# Nanobody substitutions against a DUF2314 domain-containing protein

The target was a DUF2314 domain-containing protein from an unclassified Sphingomonas.

Target sequence: MEAVNWSLDDGEELAALYPKTFLIAPRETRVRLEPGEYAKAIFRFPSAQHENGEAVERMWLIVHSNDNGRYIGRLANEPASKPDDLRLAHGAWIEFEARHIINWENASEESRAAVENPDADFWTGV

Starting nanobody, numbered sequentially along the chain: QVQLQESGGGLVQAGGSLRLSCAVSGITKPLTQEYWYRQAPGKQRELVAIIQEGRPPRYADSAKGRFTISRDNTKNTVYLQMDNLKPEDTAVYYCNAEDALGEYWGQGTQVTVSS

All structures and binding effects described here were computed, and none was tested by experiment.

## CDR2 and CDR1 near target F122 and A80

The first design was P56→S/Y59→V, under which interaction with the target was predicted to be strongly disfavoured. The starting nanobody remained the template, meaning the best design so far. Both positions lay in binder CDR2, where P56 had rested against target V126 and Y59 had made no consistent contact. The variant could not be placed reliably on the target, so neither substitution could be singled out.

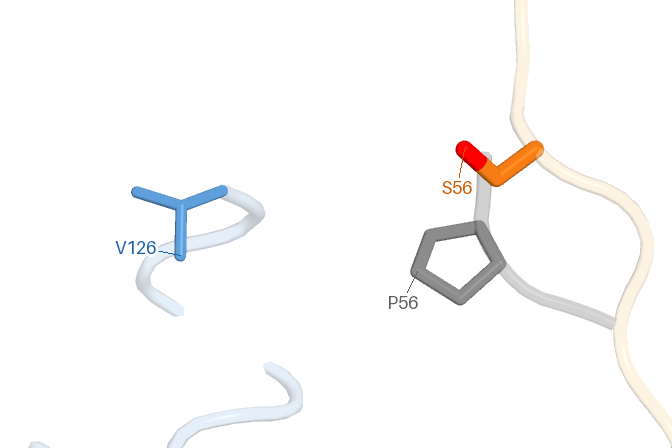
Binder P56→S near target V126, with the old side chain in gray, the new one in orange and the target in blue. In every panel, a dashed line is a polar contact in that particular model; the description keeps to bonds found in a majority of the models.

Carrying T32→S/R58→Y, the binder was severely impaired in predicted binding relative to the template. Binder T32 in CDR1 had packed against target A80, and binder R58 in CDR2 against target F122. No dependable complex emerged to show what the new side chains did.

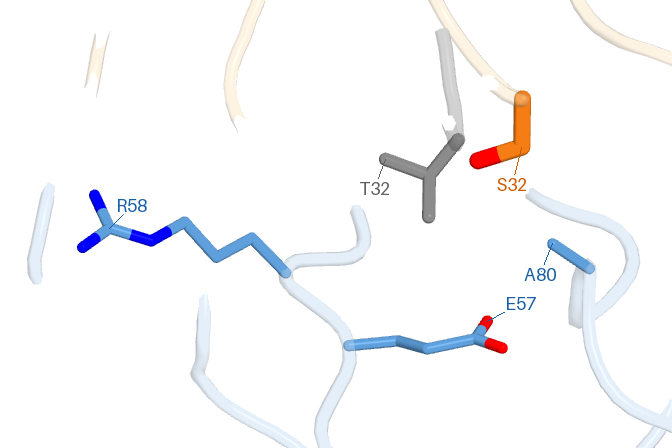
Binder T32→S, laid onto the template's pose, beside target E57, R58 and A80.

The R55→L/R58→Y variant's predicted affinity decreased sharply. In the template's CDR2, R55 lay against target E78 and H90 and hydrogen-bonded to H90 and the F122 backbone. A leucine side chain cannot make such bonds, but the variant's placement was uncertain, and the accompanying tyrosine could also have caused the loss.

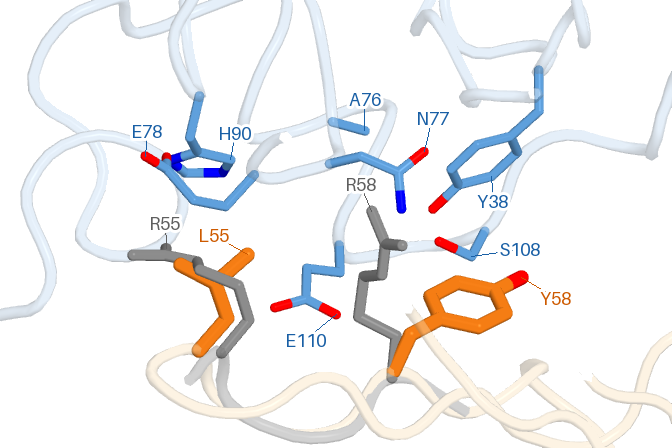
Binder R55→L/R58→Y among target residues including Y38, E78, H90 and E110.

With binder R58→F alone, the modelled interaction was strongly disfavoured. An aromatic ring might seem a natural partner for target F122, against which the arginine had packed, yet no convincing binding mode was found. Losing this arginine might therefore have been enough to explain the results with R58→Y too.

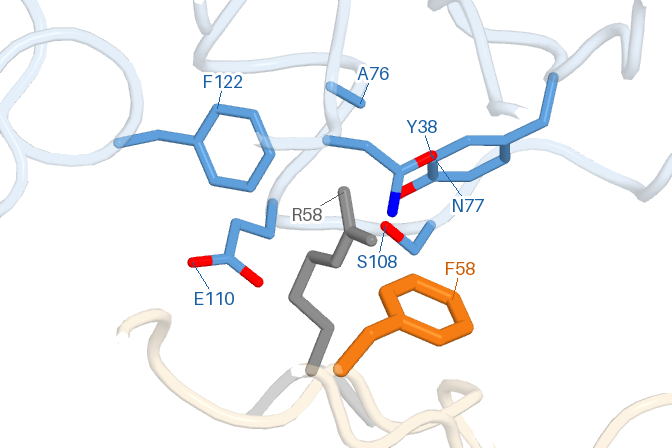
Binder R58→F among target residues including Y38, E110 and F122.

## CDR3 near target V56

Carrying L101→Y, the binder was improved in predicted binding, and this design became the template. The CDR3 leucine had made no lasting contact, whereas the tyrosine just reached target V56 and R58. Its longer, aromatic side chain may have begun to cover that strand, although such light contact explained the gain only in part.

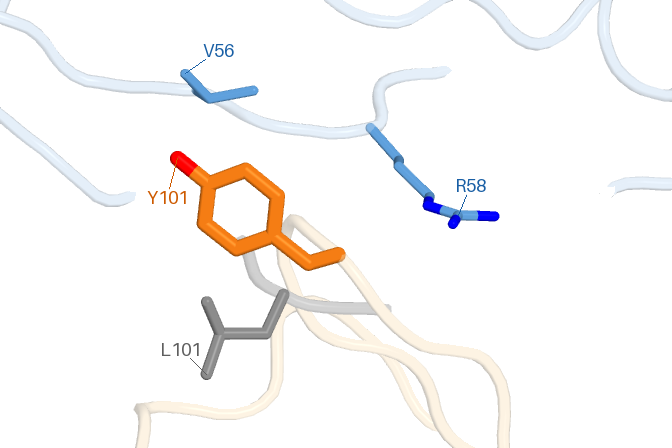
Binder L101→Y beside target V56 and R58.

## The surfaces around target Y38 and E57

For the binder R58→K variant, predicted affinity decreased. The template's arginine packed against target Y38 and F122, while lysine found no stable partner. Binder R55 also lost its hydrogen bond to the target F122 backbone, although binder Q52 gained one to the target E78 backbone. Positive charge alone was apparently insufficient, perhaps because arginine's flat guanidinium group lies against aromatic rings better than lysine's amine.

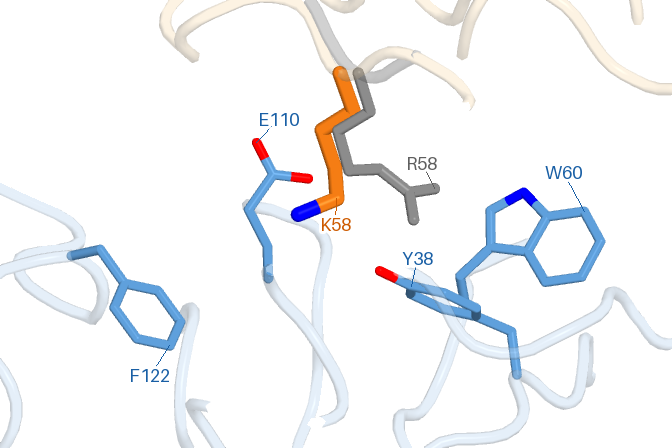
Binder R58→K with target Y38, W60, E110 and F122.

Under T32→Y, interaction with the target was predicted to be disfavoured. In this template the CDR1 threonine only grazed target R58, and tyrosine packed against target E57 and A80. Binder Q52 gained a hydrogen bond to the target E78 backbone, but binder E98 lost its packing against target K40. The larger residue may have made its local contacts at the expense of the fit elsewhere.

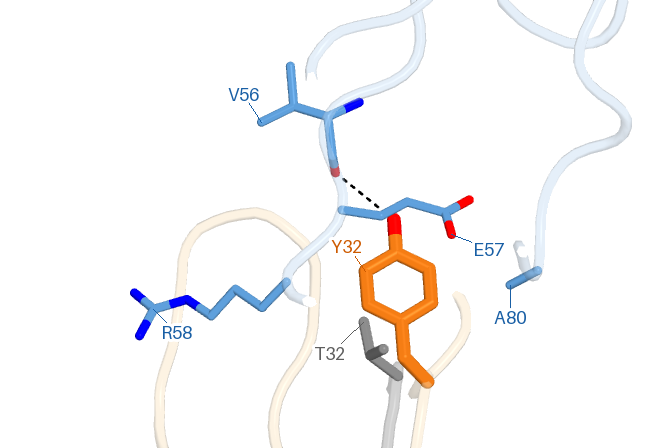
Binder T32→Y beside target V56, E57, R58 and A80.

With T32→I, the binder was greatly impaired in modelled binding. Isoleucine exchanged the light contact with target R58 for packing against target E57, with the same gain at binder Q52 and loss at binder E98. A purely hydrophobic side chain may have suited this acidic neighbour poorly, but the contacts did not clearly explain why it fared so badly.

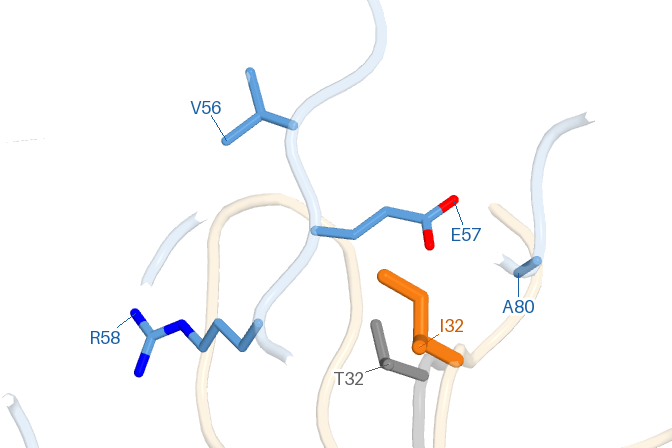
Binder T32→I beside target V56, E57, R58 and A80.

The binder R58→N/D99→A variant's computed affinity fell steeply, leaving the L101→Y design as the template. Binder R58 had lain against target Y38 and F122, and D99 in CDR3 had brushed the target's own R58. The new contacts could not be modelled with confidence. Removal of the arginine was the likelier cause, given the other substitutions there, but a cost from alanine could not be excluded.

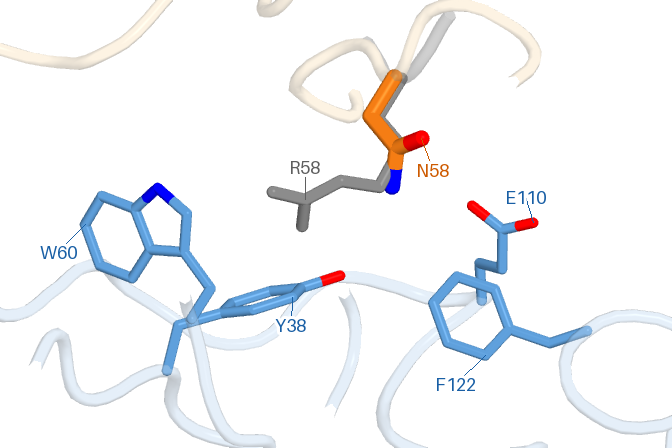
Binder R58→N with target Y38, W60, E110 and F122.

## CDR2 near target E78 and V126

Under G54→T/P56→R, the predicted interaction was favoured, and both substitutions entered the template. Neither old residue had a persistent contact in the preceding template. Now binder T54 packed against target E78, and binder R56 formed salt bridges with target E110 and D121. A long, positive side chain plausibly suited these acidic helical residues, while threonine offered a surface that glycine lacked. Because the substitutions came together, their contributions could not be separated.

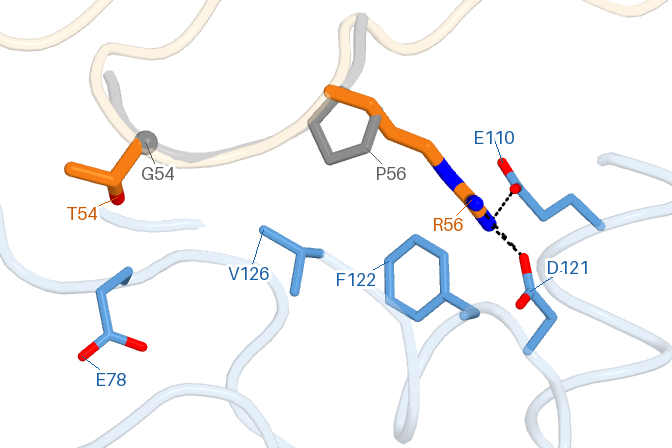
Binder G54→T/P56→R with target E78, E110, D121, F122 and V126.

## CDR3 and CDR1 around target R58

Carrying G102→D, the binder was essentially unchanged in predicted binding, and the template was kept. Both glycine and aspartate at this CDR3 position only skimmed target R58. An acid near arginine might have been expected to help, but it formed no salt bridge, and the one between binder E103 and target R58 was lost.

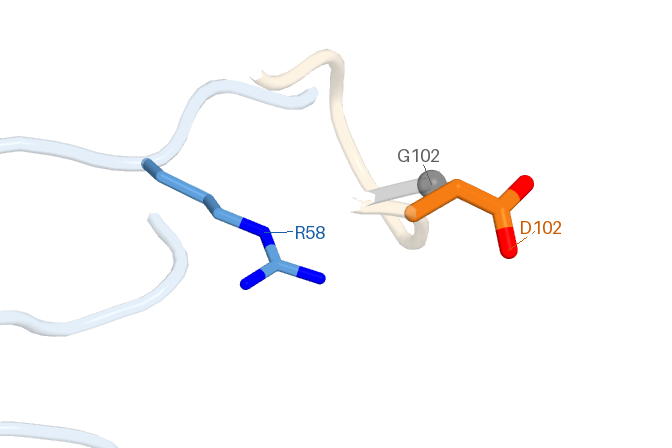
Binder G102→D beside target R58.

The Q33→N variant's predicted affinity was roughly maintained, and the substitution was not adopted. The CDR1 glutamine had hydrogen-bonded to target N77 and the backbone of target R58, whereas the shorter asparagine kept only the bond to N77. Binder T32 gained a hydrogen bond to target E57, and binder T54 lost its packing against target E78. These changes may have offset one another.

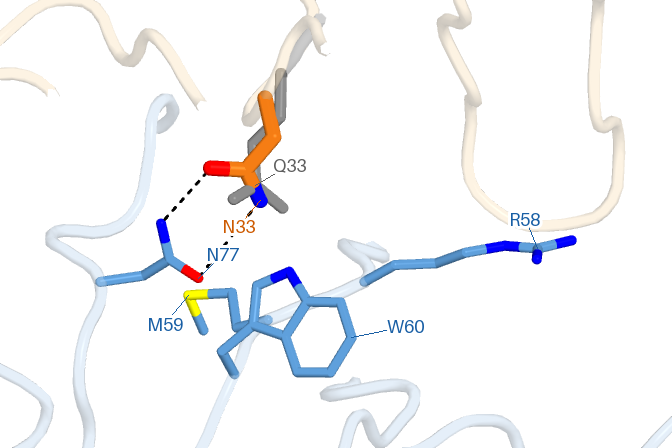
Binder Q33→N with target R58, M59, W60 and N77.

Under D99→E, interaction with the target was predicted to be favoured, and this design became the template. Both residues hydrogen-bonded to target R58 through their own backbone, so the direct contact did not explain the gain. Elsewhere, binder T32 now packed against target A80, and binder Y101 against target L14. Lengthening the acidic side chain may have helped indirectly, by altering how the loops settled.

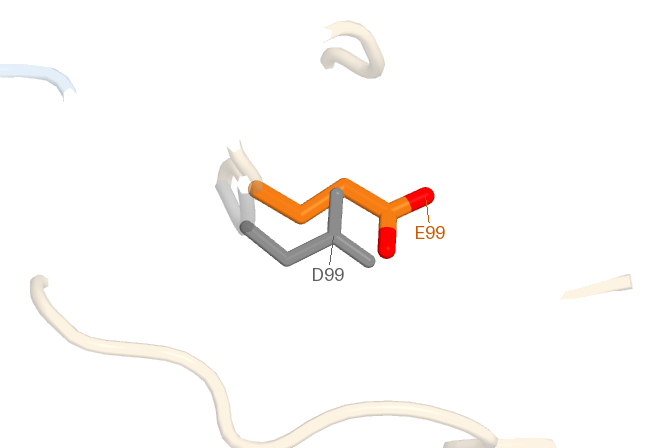
Binder D99→E, with no target residue close enough to be drawn.

Carrying T32→Y on this newer template, the binder was about unchanged in modelled binding, so threonine stayed. Tyrosine kept the contact with target A80 and added packing against target E57. Unlike the earlier T32→Y design, this one showed no loss at binder E98, which may explain why the same substitution was now tolerated.

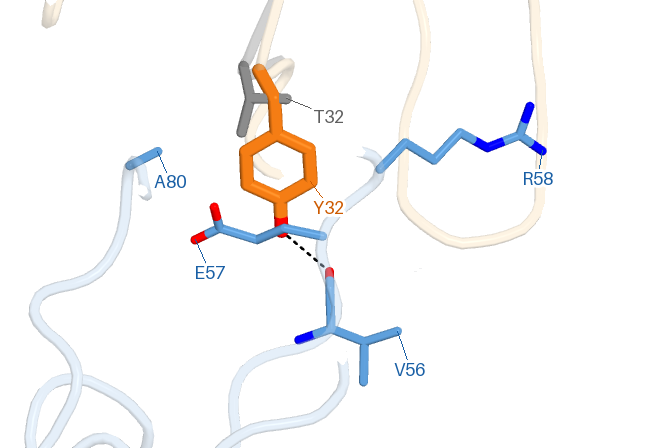
Binder T32→Y near target V56, E57, R58 and A80.

When G102→D was tried on the same template, predicted affinity was again about maintained, and glycine was retained. Either residue made only glancing contact with target R58. No salt bridge was lost this time, which suggested that the added charge simply had little to offer at this position.

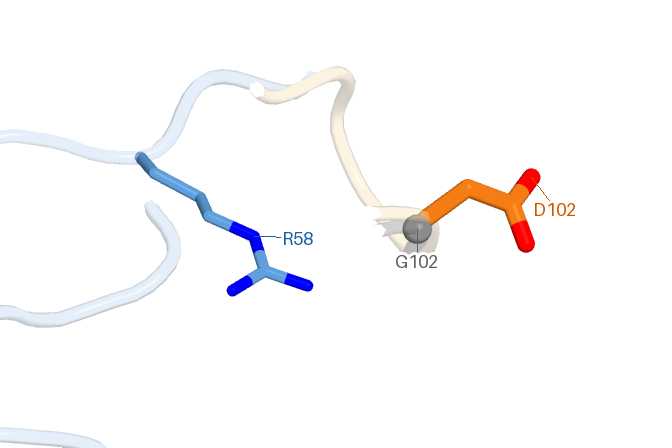
Binder G102→D near target R58.

Under A100→R, the computed interaction was strongly disfavoured, and the substitution was dropped. The CDR3 alanine had packed against target V56 while its backbone hydrogen-bonded to target R58. Arginine preserved that bond but left V56 to pack against and hydrogen-bond with target H50. Across the interface, binder R58 lost its packing against target Y38. The bulky, charged side chain probably disturbed a close fit that its new contacts could not replace.

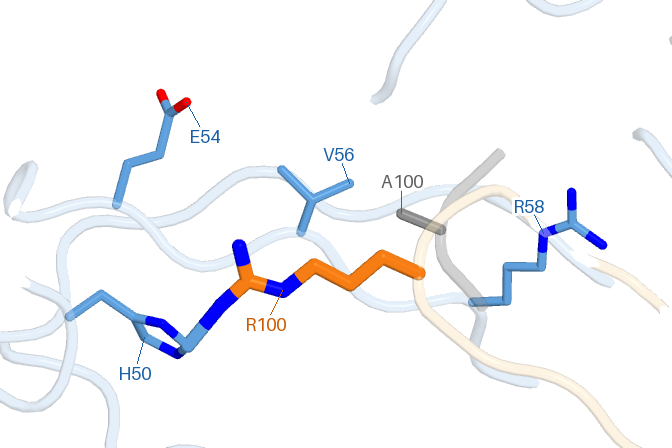
Binder A100→R with target H50, E54, V56 and R58.

## The interface as a whole

The best design carried G54→T/P56→R/D99→E/L101→Y. It was predicted to bind far better than the starting nanobody, and its interface was modelled with confidence.

Final sequence: QVQLQESGGGLVQAGGSLRLSCAVSGITKPLTQEYWYRQAPGKQRELVAIIQETRRPRYADSAKGRFTISRDNTKNTVYLQMDNLKPEDTAVYYCNAEEAYGEYWGQGTQVTVSS

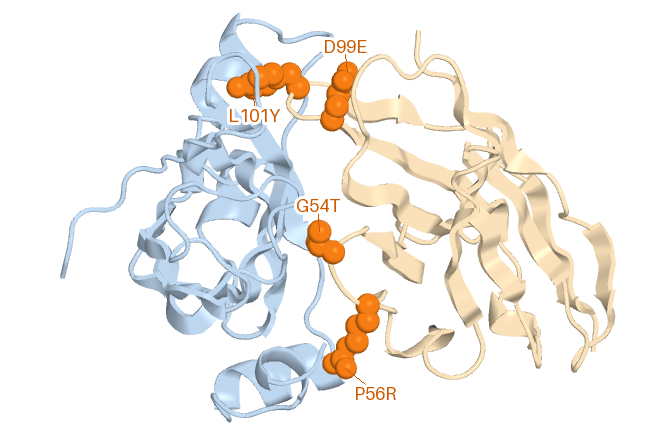
The final complex, with the target in pale blue, the binder in pale orange and the side chains that differ from the start as orange spheres.

In CDR2, the predictions favoured arginine at binder position 58, against target Y38 and F122. They also favoured the pairing of a small polar threonine at 54, against target E78, with an arginine at 56 that reached target E110 and D121. Binder R55 held target E78 and H90, although it was never varied alone.

In CDR3, the preferred arrangement was a small alanine at 100 against target V56, glutamate at 99 and tyrosine at 101. In the final model, that tyrosine packed against target L14, I42 and V56 and hydrogen-bonded to target D9 and R44, a setting suited to a ring with a polar tip. Acidic residues met the target's basic strands, with binder E98 forming salt bridges to target K40 and R58, and binder E103 to the same arginine. Binder Y35 and I50 covered target W60, though they, like E98 and E103, were never substituted. In CDR1, either glutamine or asparagine at 33 served target N77, and nothing tried at 32 surpassed threonine.

The predictions argued against replacing binder R58, even with lysine, and against arginine at 100, isoleucine at 32 and the P56→S/Y59→V pair. Tyrosine at 32 was neutral at best, and aspartate at 102 brought no benefit. New contacts tended to be favoured only when the existing ones across the interface survived.